# Fitting an antibody Fv to a bacterial DUF3310 protein

An arginine flanked by lysines marked the binding site on the target, a bacterial DUF3310 domain-containing protein. In the starting antibody Fv, two VH aspartates met this arginine. Structures and binding effects alike were computed, not measured.

Target sequence: MNDKNETTNPEYYRKWNIEPAVYIMENGLEFWRGNIIKYASRAGYKLYEGNDYFESEIKDLRKLIEYAEMRIEQIDFADNDGK

Starting Fv: VH: QVQLQQSGAELVKPGASVKLSCKASGYTFTFFDMYWVKQRPGQGLEWIGEIDPQEGETNFNEKFKSKATLTVDKSSSTAYMQLSSLTSEDSAVYYCTRDSLVPYWGQGTLVTVSA VL: DIQMTQSPASLSVSVGETVTITCRASENIDPRLAWYQQKQGKSPQLLVYAASNLADGVPSRFSGSGSGTQYSLKINSLQSEDFGSYYCQHLFRLPYTFGGGTKLEIK

Co-folded model of the target and the binder:
Amino acid sequence: MNDKNETTNPEYYRKWNIEPAVYIMENGLEFWRGNIIKYASRAGYKLYEGNDYFESEIKDLRKLIEYAEMRIEQIDFADNDGK
Amino acid sequence: QVQLQQSGAELVKPGASVKLSCKASGYTFTFFDMYWVKQRPGQGLEWIGEIDPQEGETNFNEKFKSKATLTVDKSSSTAYMQLSSLTSEDSAVYYCTRDSLVPYWGQGTLVTVSA
Amino acid sequence: DIQMTQSPASLSVSVGETVTITCRASENIDPRLAWYQQKQGKSPQLLVYAASNLADGVPSRFSGSGSGTQYSLKINSLQSEDFGSYYCQHLFRLPYTFGGGTKLEIK
Repeated sequence: MNDKNETTNPEYYRKWNIEPAVYIMENGLEFWRGNIIKYASRAGYKLYEGNDYFESEIKDLRKLIEYAEMRIEQIDFADNDGK
Repeated sequence: QVQLQQSGAELVKPGASVKLSCKASGYTFTFFDMYWVKQRPGQGLEWIGEIDPQEGETNFNEKFKSKATLTVDKSSSTAYMQLSSLTSEDSAVYYCTRDSLVPYWGQGTLVTVSA
Repeated sequence: DIQMTQSPASLSVSVGETVTITCRASENIDPRLAWYQQKQGKSPQLLVYAASNLADGVPSRFSGSGSGTQYSLKINSLQSEDFGSYYCQHLFRLPYTFGGGTKLEIK
């Protein structure tokens, strides 16, 4: 079971002591920062229809990357305007 | 405080469609998935499917994939479920539920399918 | 689909007694199991998440236990407000199925 079923990694079943969405809301985090934390926290725990756990983890990682890139673009645009 | 306010009871004929609503308040709508549950009298609870309101992506119980359509309106913080091609098997109370460690449930919407 | 076999289907017990409800999953779901209470005419409410964690505001007379495929909800020193229906649900993989329910009635 252990070495023959590597898709059942126990850390993917663990719950956080503080729910990420509550942390995001109670600290008033910006939309981009909140979404990065939302998708990072659930990556590997949420399944998407038609995907296994690894494919679903990649999908959520891709989503958080998009929000991080959006913020970088905002910084780059502001820097260009300031030159 | 978190509230999920569902639309009122529906009495509909077989073959019709109905669109149920679930208005969220007291939290940031797009930070939690919303899922829907069916309860027929004496038959327990069935998970229908869920939607991520930020991205609009859905997951369904295969049993309900051709029956239910899930959507959201971010501007009004409202989730919707449309049930199509109604039969007597669709007569039930339908709940919306915020997917969180402590889920919050709407009050339920009774759908009665009657000839 | 993962099937959740919940037992018993109903119980008739007196206030002050201790009750155990069990839920068996058709495969390992550890620890992605929740317990809900539903009172007549009301929506379900969470009691236990991740098999053993009490939701906020749930009295300490409730406890969840179990691992793998076998899970239990225990109610010590039953109170009159505890009567109603109880459901387990797994959250391991789609679809997230519920157990058949246990109706807890006053004797």

Numbering runs sequentially along each chain, without an antibody numbering scheme. Each mutant was made from, and compared with, the best design up to that point, called the parent.

## 1. VL L94N

VL L94, in CDR-L3, rested against target E49. Relative to the parent, L94N made the predicted interaction neither stronger nor weaker.

The asparagine found no lasting partner, and a few other contacts lapsed, including a hydrogen bond from the VL F92 backbone to target Y53. The leucine's contact apparently contributed little in this background. The parent stayed.

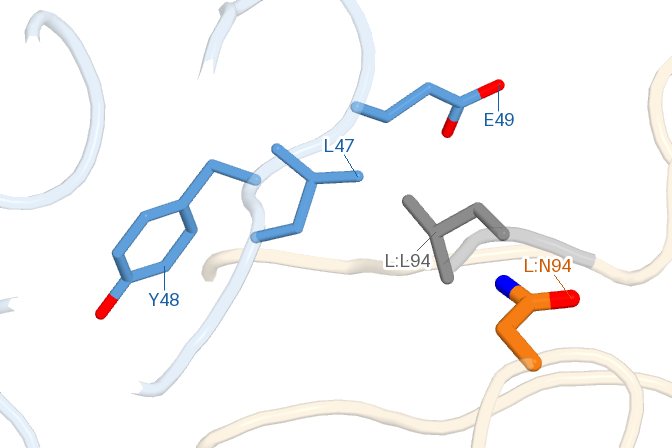
VL L94N near target L47, Y48 and E49, with the old side chain in gray, the new one in orange and target residues in blue. Only one of the repeated predictions is pictured each time, with dashes for its possible hydrogen bonds; a bond that most other predictions lack is treated as absent in the text.

## 2. VH F31L

VH F31, in CDR-H1, lay on a hydrophobic helical patch formed by target A21, I24 and M25. The modelled interface of F31L was likely far better than the parent's.

Leucine touched the same residues, while VH E55 gained a salt bridge to target K63 and VH L101 left target K15. These contacts hardly explain so large a gain, though a smaller aliphatic side chain may have fitted the patch better than a rigid ring. F31L was carried forward.

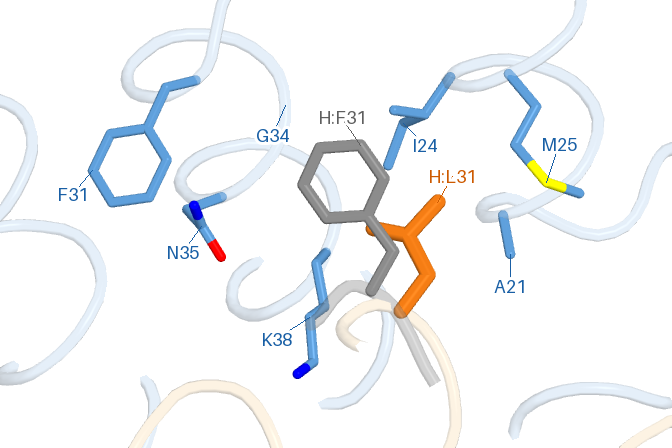
VH F31L beside target A21, I24 and M25.

## 3. VH Q54W

VH Q54, in CDR-H2, touched target F31 and N35 and hydrogen-bonded to target Y67. For the Q54W mutant, predicted binding deteriorated sharply.

The complex could not be modelled reliably, so no new contacts could be read. Tryptophan may have been too bulky for a space that suited a slim, polar amide. Glutamine was retained.

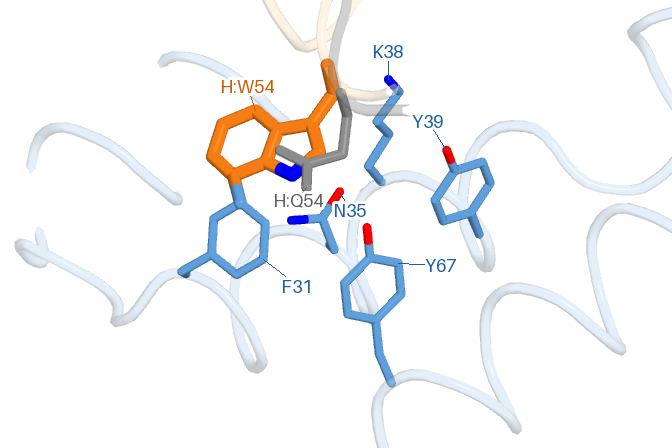
VH Q54W with target F31, N35 and Y67.

## 4. VH D33S and D52L

VH D33, in CDR-H1, formed salt bridges with target R42 and K46. VH D52, in CDR-H2, paired with target K38 and R42 and hydrogen-bonded to target Y39. With D33S and D52L together, computed affinity went steeply down.

No trustworthy binding arrangement emerged. Removing both carboxylates probably left the basic cluster short of countercharge, but this mutant could not apportion the loss between them. Neither mutation was kept.

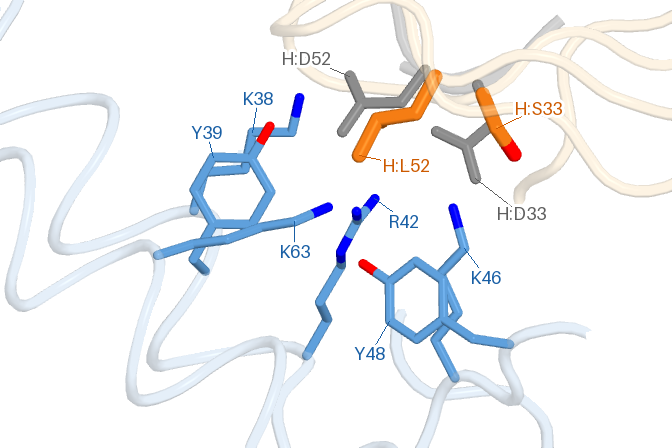
VH D33S and D52L laid onto the parent's pose, with target K38, Y39, R42 and K46.

## 5. VH F32Y

VH F32, in CDR-H1, sat against target A21 and M25. With F32Y, the Fv was expected to bind the target more tightly.

Tyrosine preserved that packing and also reached target E19, touching it and forming a hydrogen bond. VH Q54 and E55 settled against target Y67. The added hydroxyl plausibly suited a spot where hydrophobic surface bordered a carboxylate. F32Y joined the parent.

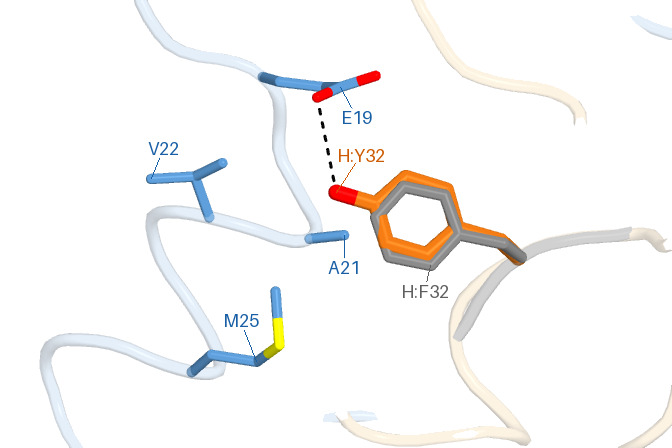
VH F32Y with target E19, A21 and M25.

## 6. VH D52A

VH D52 still engaged target K38, R42 and Y39. Relative to the parent, D52A made the predicted interaction much weaker.

Alanine held no steady contact, and VH Q54 lost its hold on target N35 and Y67. VH E50 paired with target K46 and VH E55 bonded to target Y39, but neither appeared to make up for a carboxylate placed between target K38 and R42. The mutation was discarded.

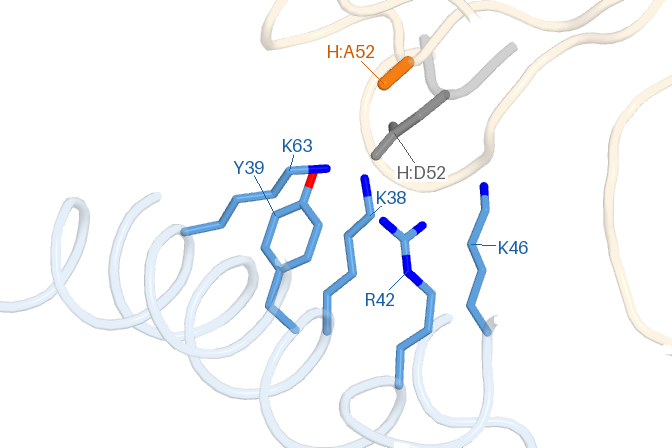
VH D52A facing target K38, Y39 and R42.

## 7. VH N59D

VH N59, in CDR-H2, hydrogen-bonded to the backbone of target L47 and E49 and leaned on target Y48. The computed interface of N59D was likely worse than the parent's.

Aspartate touched target Y48 and E49 and kept the backbone bond to E49, but lost the one to L47. Unlike asparagine, its side chain cannot donate a hydrogen bond, and its charge sat close to that of target E49. Either effect could have caused the decline. Asparagine stayed.

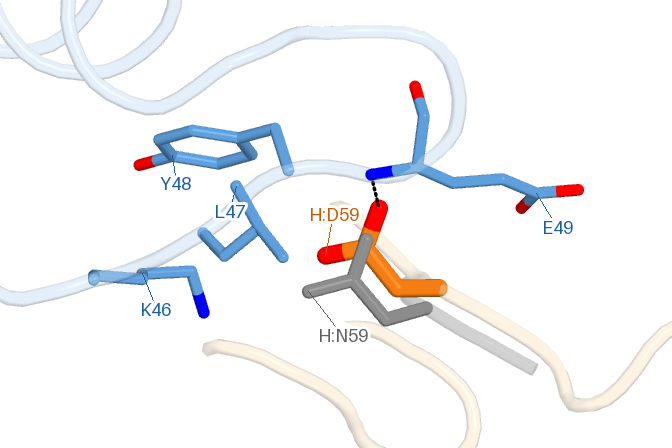
VH N59D along target L47, Y48 and E49.

## 8. VH D52Y

Here tyrosine replaced the VH aspartate that bridged target K38 and R42 and bonded to target Y39. For the D52Y mutant, modelled binding deteriorated greatly.

The Fv could not be placed with confidence. Crowding may have contributed, but small alanine had also fared badly, making the missing carboxylate the simplest shared explanation. The parent was unchanged.

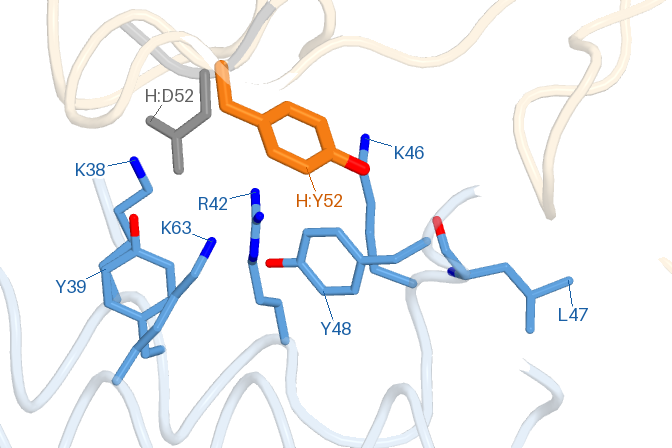
VH D52Y among target K38, Y39, R42 and K63.

## 9. VH D33T

VH D33, the partner of target R42 and K46, was changed on its own. With D33T, predicted affinity fell a long way.

Threonine only grazed those residues, and the salt bridge from VH E55 to target K63 disappeared. VH E50 picked up target K46, yet a neutral hydroxyl seemed a poor substitute for a charge serving both basic side chains. The mutation was dropped.

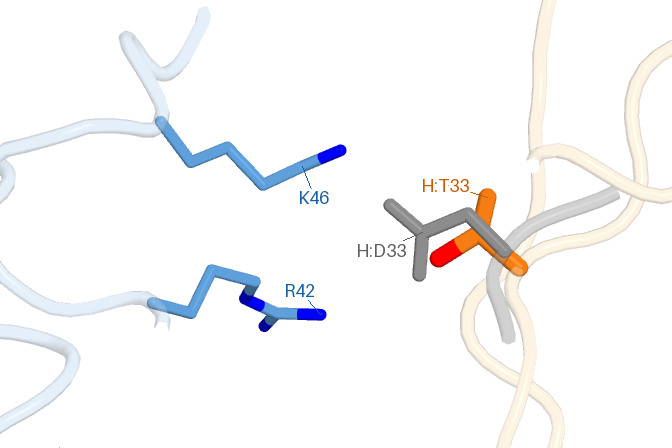
VH D33T beside target R42 and K46.

## 10. VH D33W

The same salt bridges, from VH D33 to target R42 and K46, were exchanged for a large aromatic ring. With D33W, the Fv was expected to bind far less tightly.

Tryptophan lay against target R42, K46 and Y48, while VH E50 and D99 both paired with target K46. Aromatic rings can interact favorably with cations, but here the added packing apparently could not repay the lost charge. Aspartate remained.

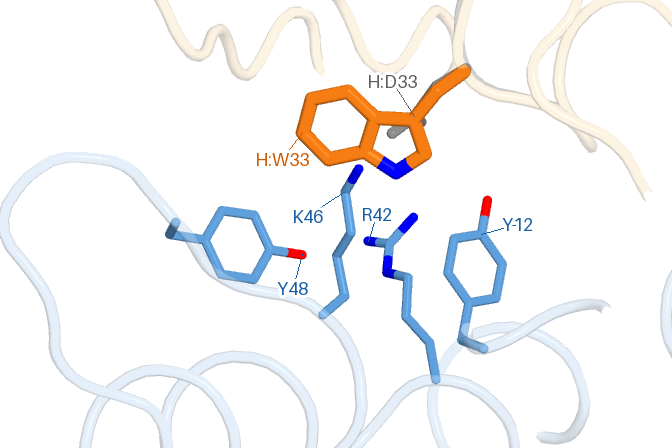
VH D33W with target Y12, R42, K46 and Y48.

## 11. VH S100D

VH S100, in CDR-H3, made only glancing contact with target E19. Relative to the parent, S100D made the modelled interaction weaker.

The new carboxylate lay near target E19, which lost its hydrogen bond with VH Y32. Repulsion was the likely cause: an acid that would suit the basic cluster was poorly matched to this part of the site. Serine was kept.

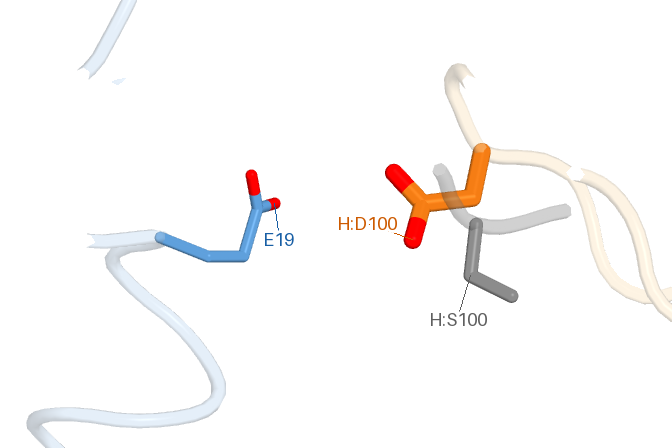
VH S100D next to target E19.

## 12. VH D33N

Asparagine offered nearly the shape of VH D33, without the charge that paired with target R42 and K46. The predicted interface of D33N was likely worse than the parent's.

The amide scarcely reached either residue, and VH E50 again took up target K46. The loss was milder than with threonine or tryptophan, suggesting that shape counted for something but could not replace charge. The mutation was not retained.

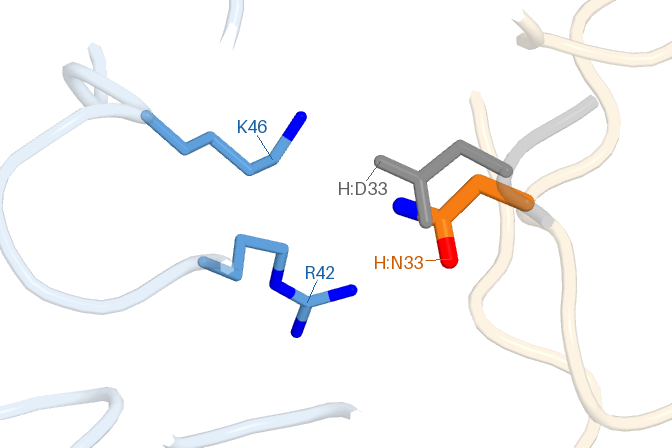
VH D33N facing target R42 and K46.

## 13. VH D99E and L101R

In CDR-H3, VH D99 had no stable target contact, and VH L101 bonded through its backbone to target E19. For the mutant carrying D99E and L101R, predicted binding improved.

The longer glutamate reached target Y13. Arginine kept the backbone bond to target E19 and added a hydrogen bond to the backbone of target W16. Extra reach toward this target loop probably helped, although neither mutation was tested alone. Both were carried forward.

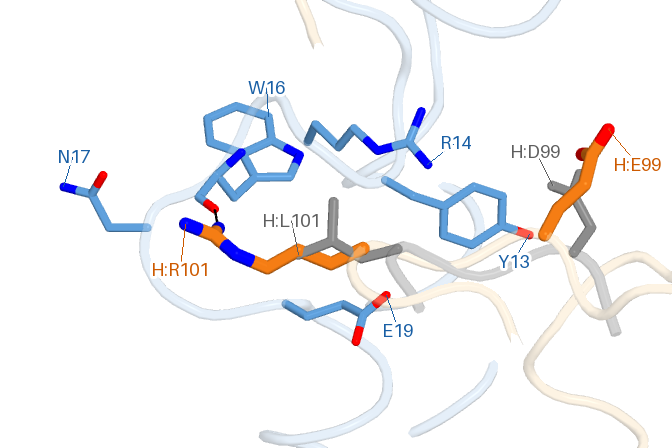
VH D99E and L101R with target Y13, W16 and E19.

## 14. VH T30P

VH T30, in CDR-H1, hydrogen-bonded through its backbone to target K38. With T30P, computed affinity stayed about level.

Proline preserved that bond. Because the contact used the main chain, the side chain probably mattered little, and the loop seemed to tolerate the stiffer residue. The parent kept its threonine.

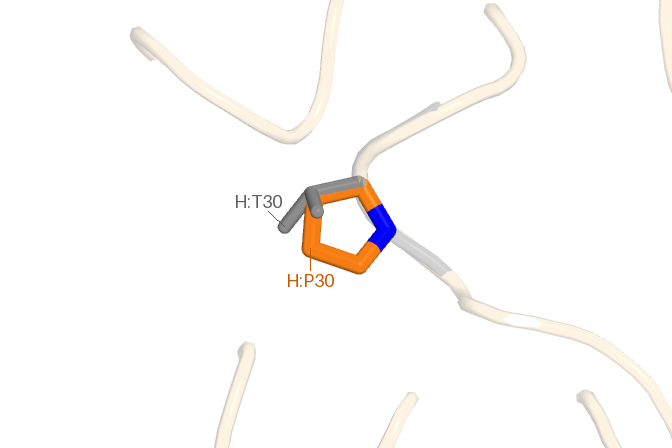
VH T30P, with no target residue near enough to be drawn.

## 15. VH E55V

VH E55, in CDR-H2, formed a salt bridge with target K63 and a hydrogen bond with target Y67, and lay near the like-charged target E66. With E55V, the Fv was predicted to bind more tightly.

Valine merely brushed target Y39 and Y67. Elsewhere, VH Q54 regained packing against target Y67 and VH E99 reached target Y12 and K46, while some contacts with target L47 and Y53 lapsed. Relief of repulsion from target E66, together with these shifts, may have outweighed the lost bonds. E55V entered the parent.

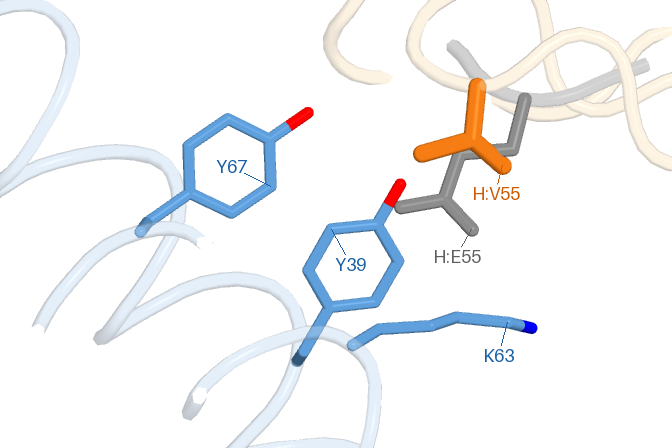
VH E55V near target Y39, K63 and Y67.

## 16. VH D33R and S100L

VH D33 still paired with target R42 and K46, while VH S100 lightly touched target Y13, R14 and E19. Relative to the parent, D33R with S100L made the predicted interaction far weaker.

No dependable model of the complex resulted. An arginine facing basic residues would be expected to repel them, in keeping with the other losses at VH position 33, but the effect of S100L could not be separated. Both mutations were rejected.

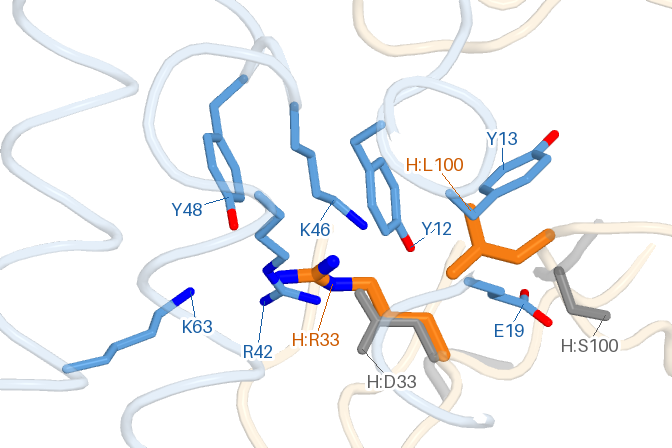
VH D33R and S100L laid onto the parent's pose, with target Y13, E19, R42 and K46.

## The resulting design

The best design overall was mutant 15, carrying VH F31L, F32Y, E55V, D99E and L101R with an unchanged VL. It was predicted to bind far better than the starting Fv, and its interface was modelled with confidence.

Final Fv: VH: QVQLQQSGAELVKPGASVKLSCKASGYTFTLYDMYWVKQRPGQGLEWIGEIDPQVGETNFNEKFKSKATLTVDKSSSTAYMQLSSLTSEDSAVYYCTRESRVPYWGQGTLVTVSA VL: DIQMTQSPASLSVSVGETVTITCRASENIDPRLAWYQQKQGKSPQLLVYAASNLADGVPSRFSGSGSGTQYSLKINSLQSEDFGSYYCQHLFRLPYTFGGGTKLEIK

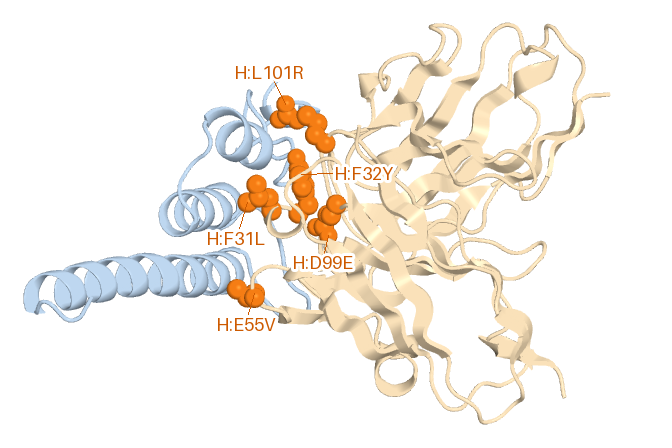
The whole final complex, with the target in pale blue, the Fv in pale orange and side chains that differ from the start as orange spheres.

## What this target wants from a binder

Above all, the predictions favored aspartates at VH 33 and 52, facing target K38, R42 and K46. Every mutant that removed either one fared worse, whether the replacement was small, bulky or similar in shape.

On the patch around target A21, I24 and M25, they favored aliphatic leucine at VH 31 and tyrosine at VH 32, whose hydroxyl could reach target E19. Near target Y67, glutamine was preferred to tryptophan at VH 54, and neutral valine to glutamate at VH 55. In CDR-H3, the long side chains of VH E99 and R101 were favored as a pair along the target loop from Y12 to E19. VH 30 and VL 94 each tolerated the one substitution tried. In the final model, VL also lined the target loops around P10 and L47, though its preferences there went largely untested.

The predictions argued against treating the site as uniformly basic. Acids at VH 55, 59 and 100 lay near target E66, E49 and E19 respectively, and each fared worse than the neutral residue it was compared with. Negative charge was favored where it met the basic cluster directly, and disfavored beside the target's own glutamates.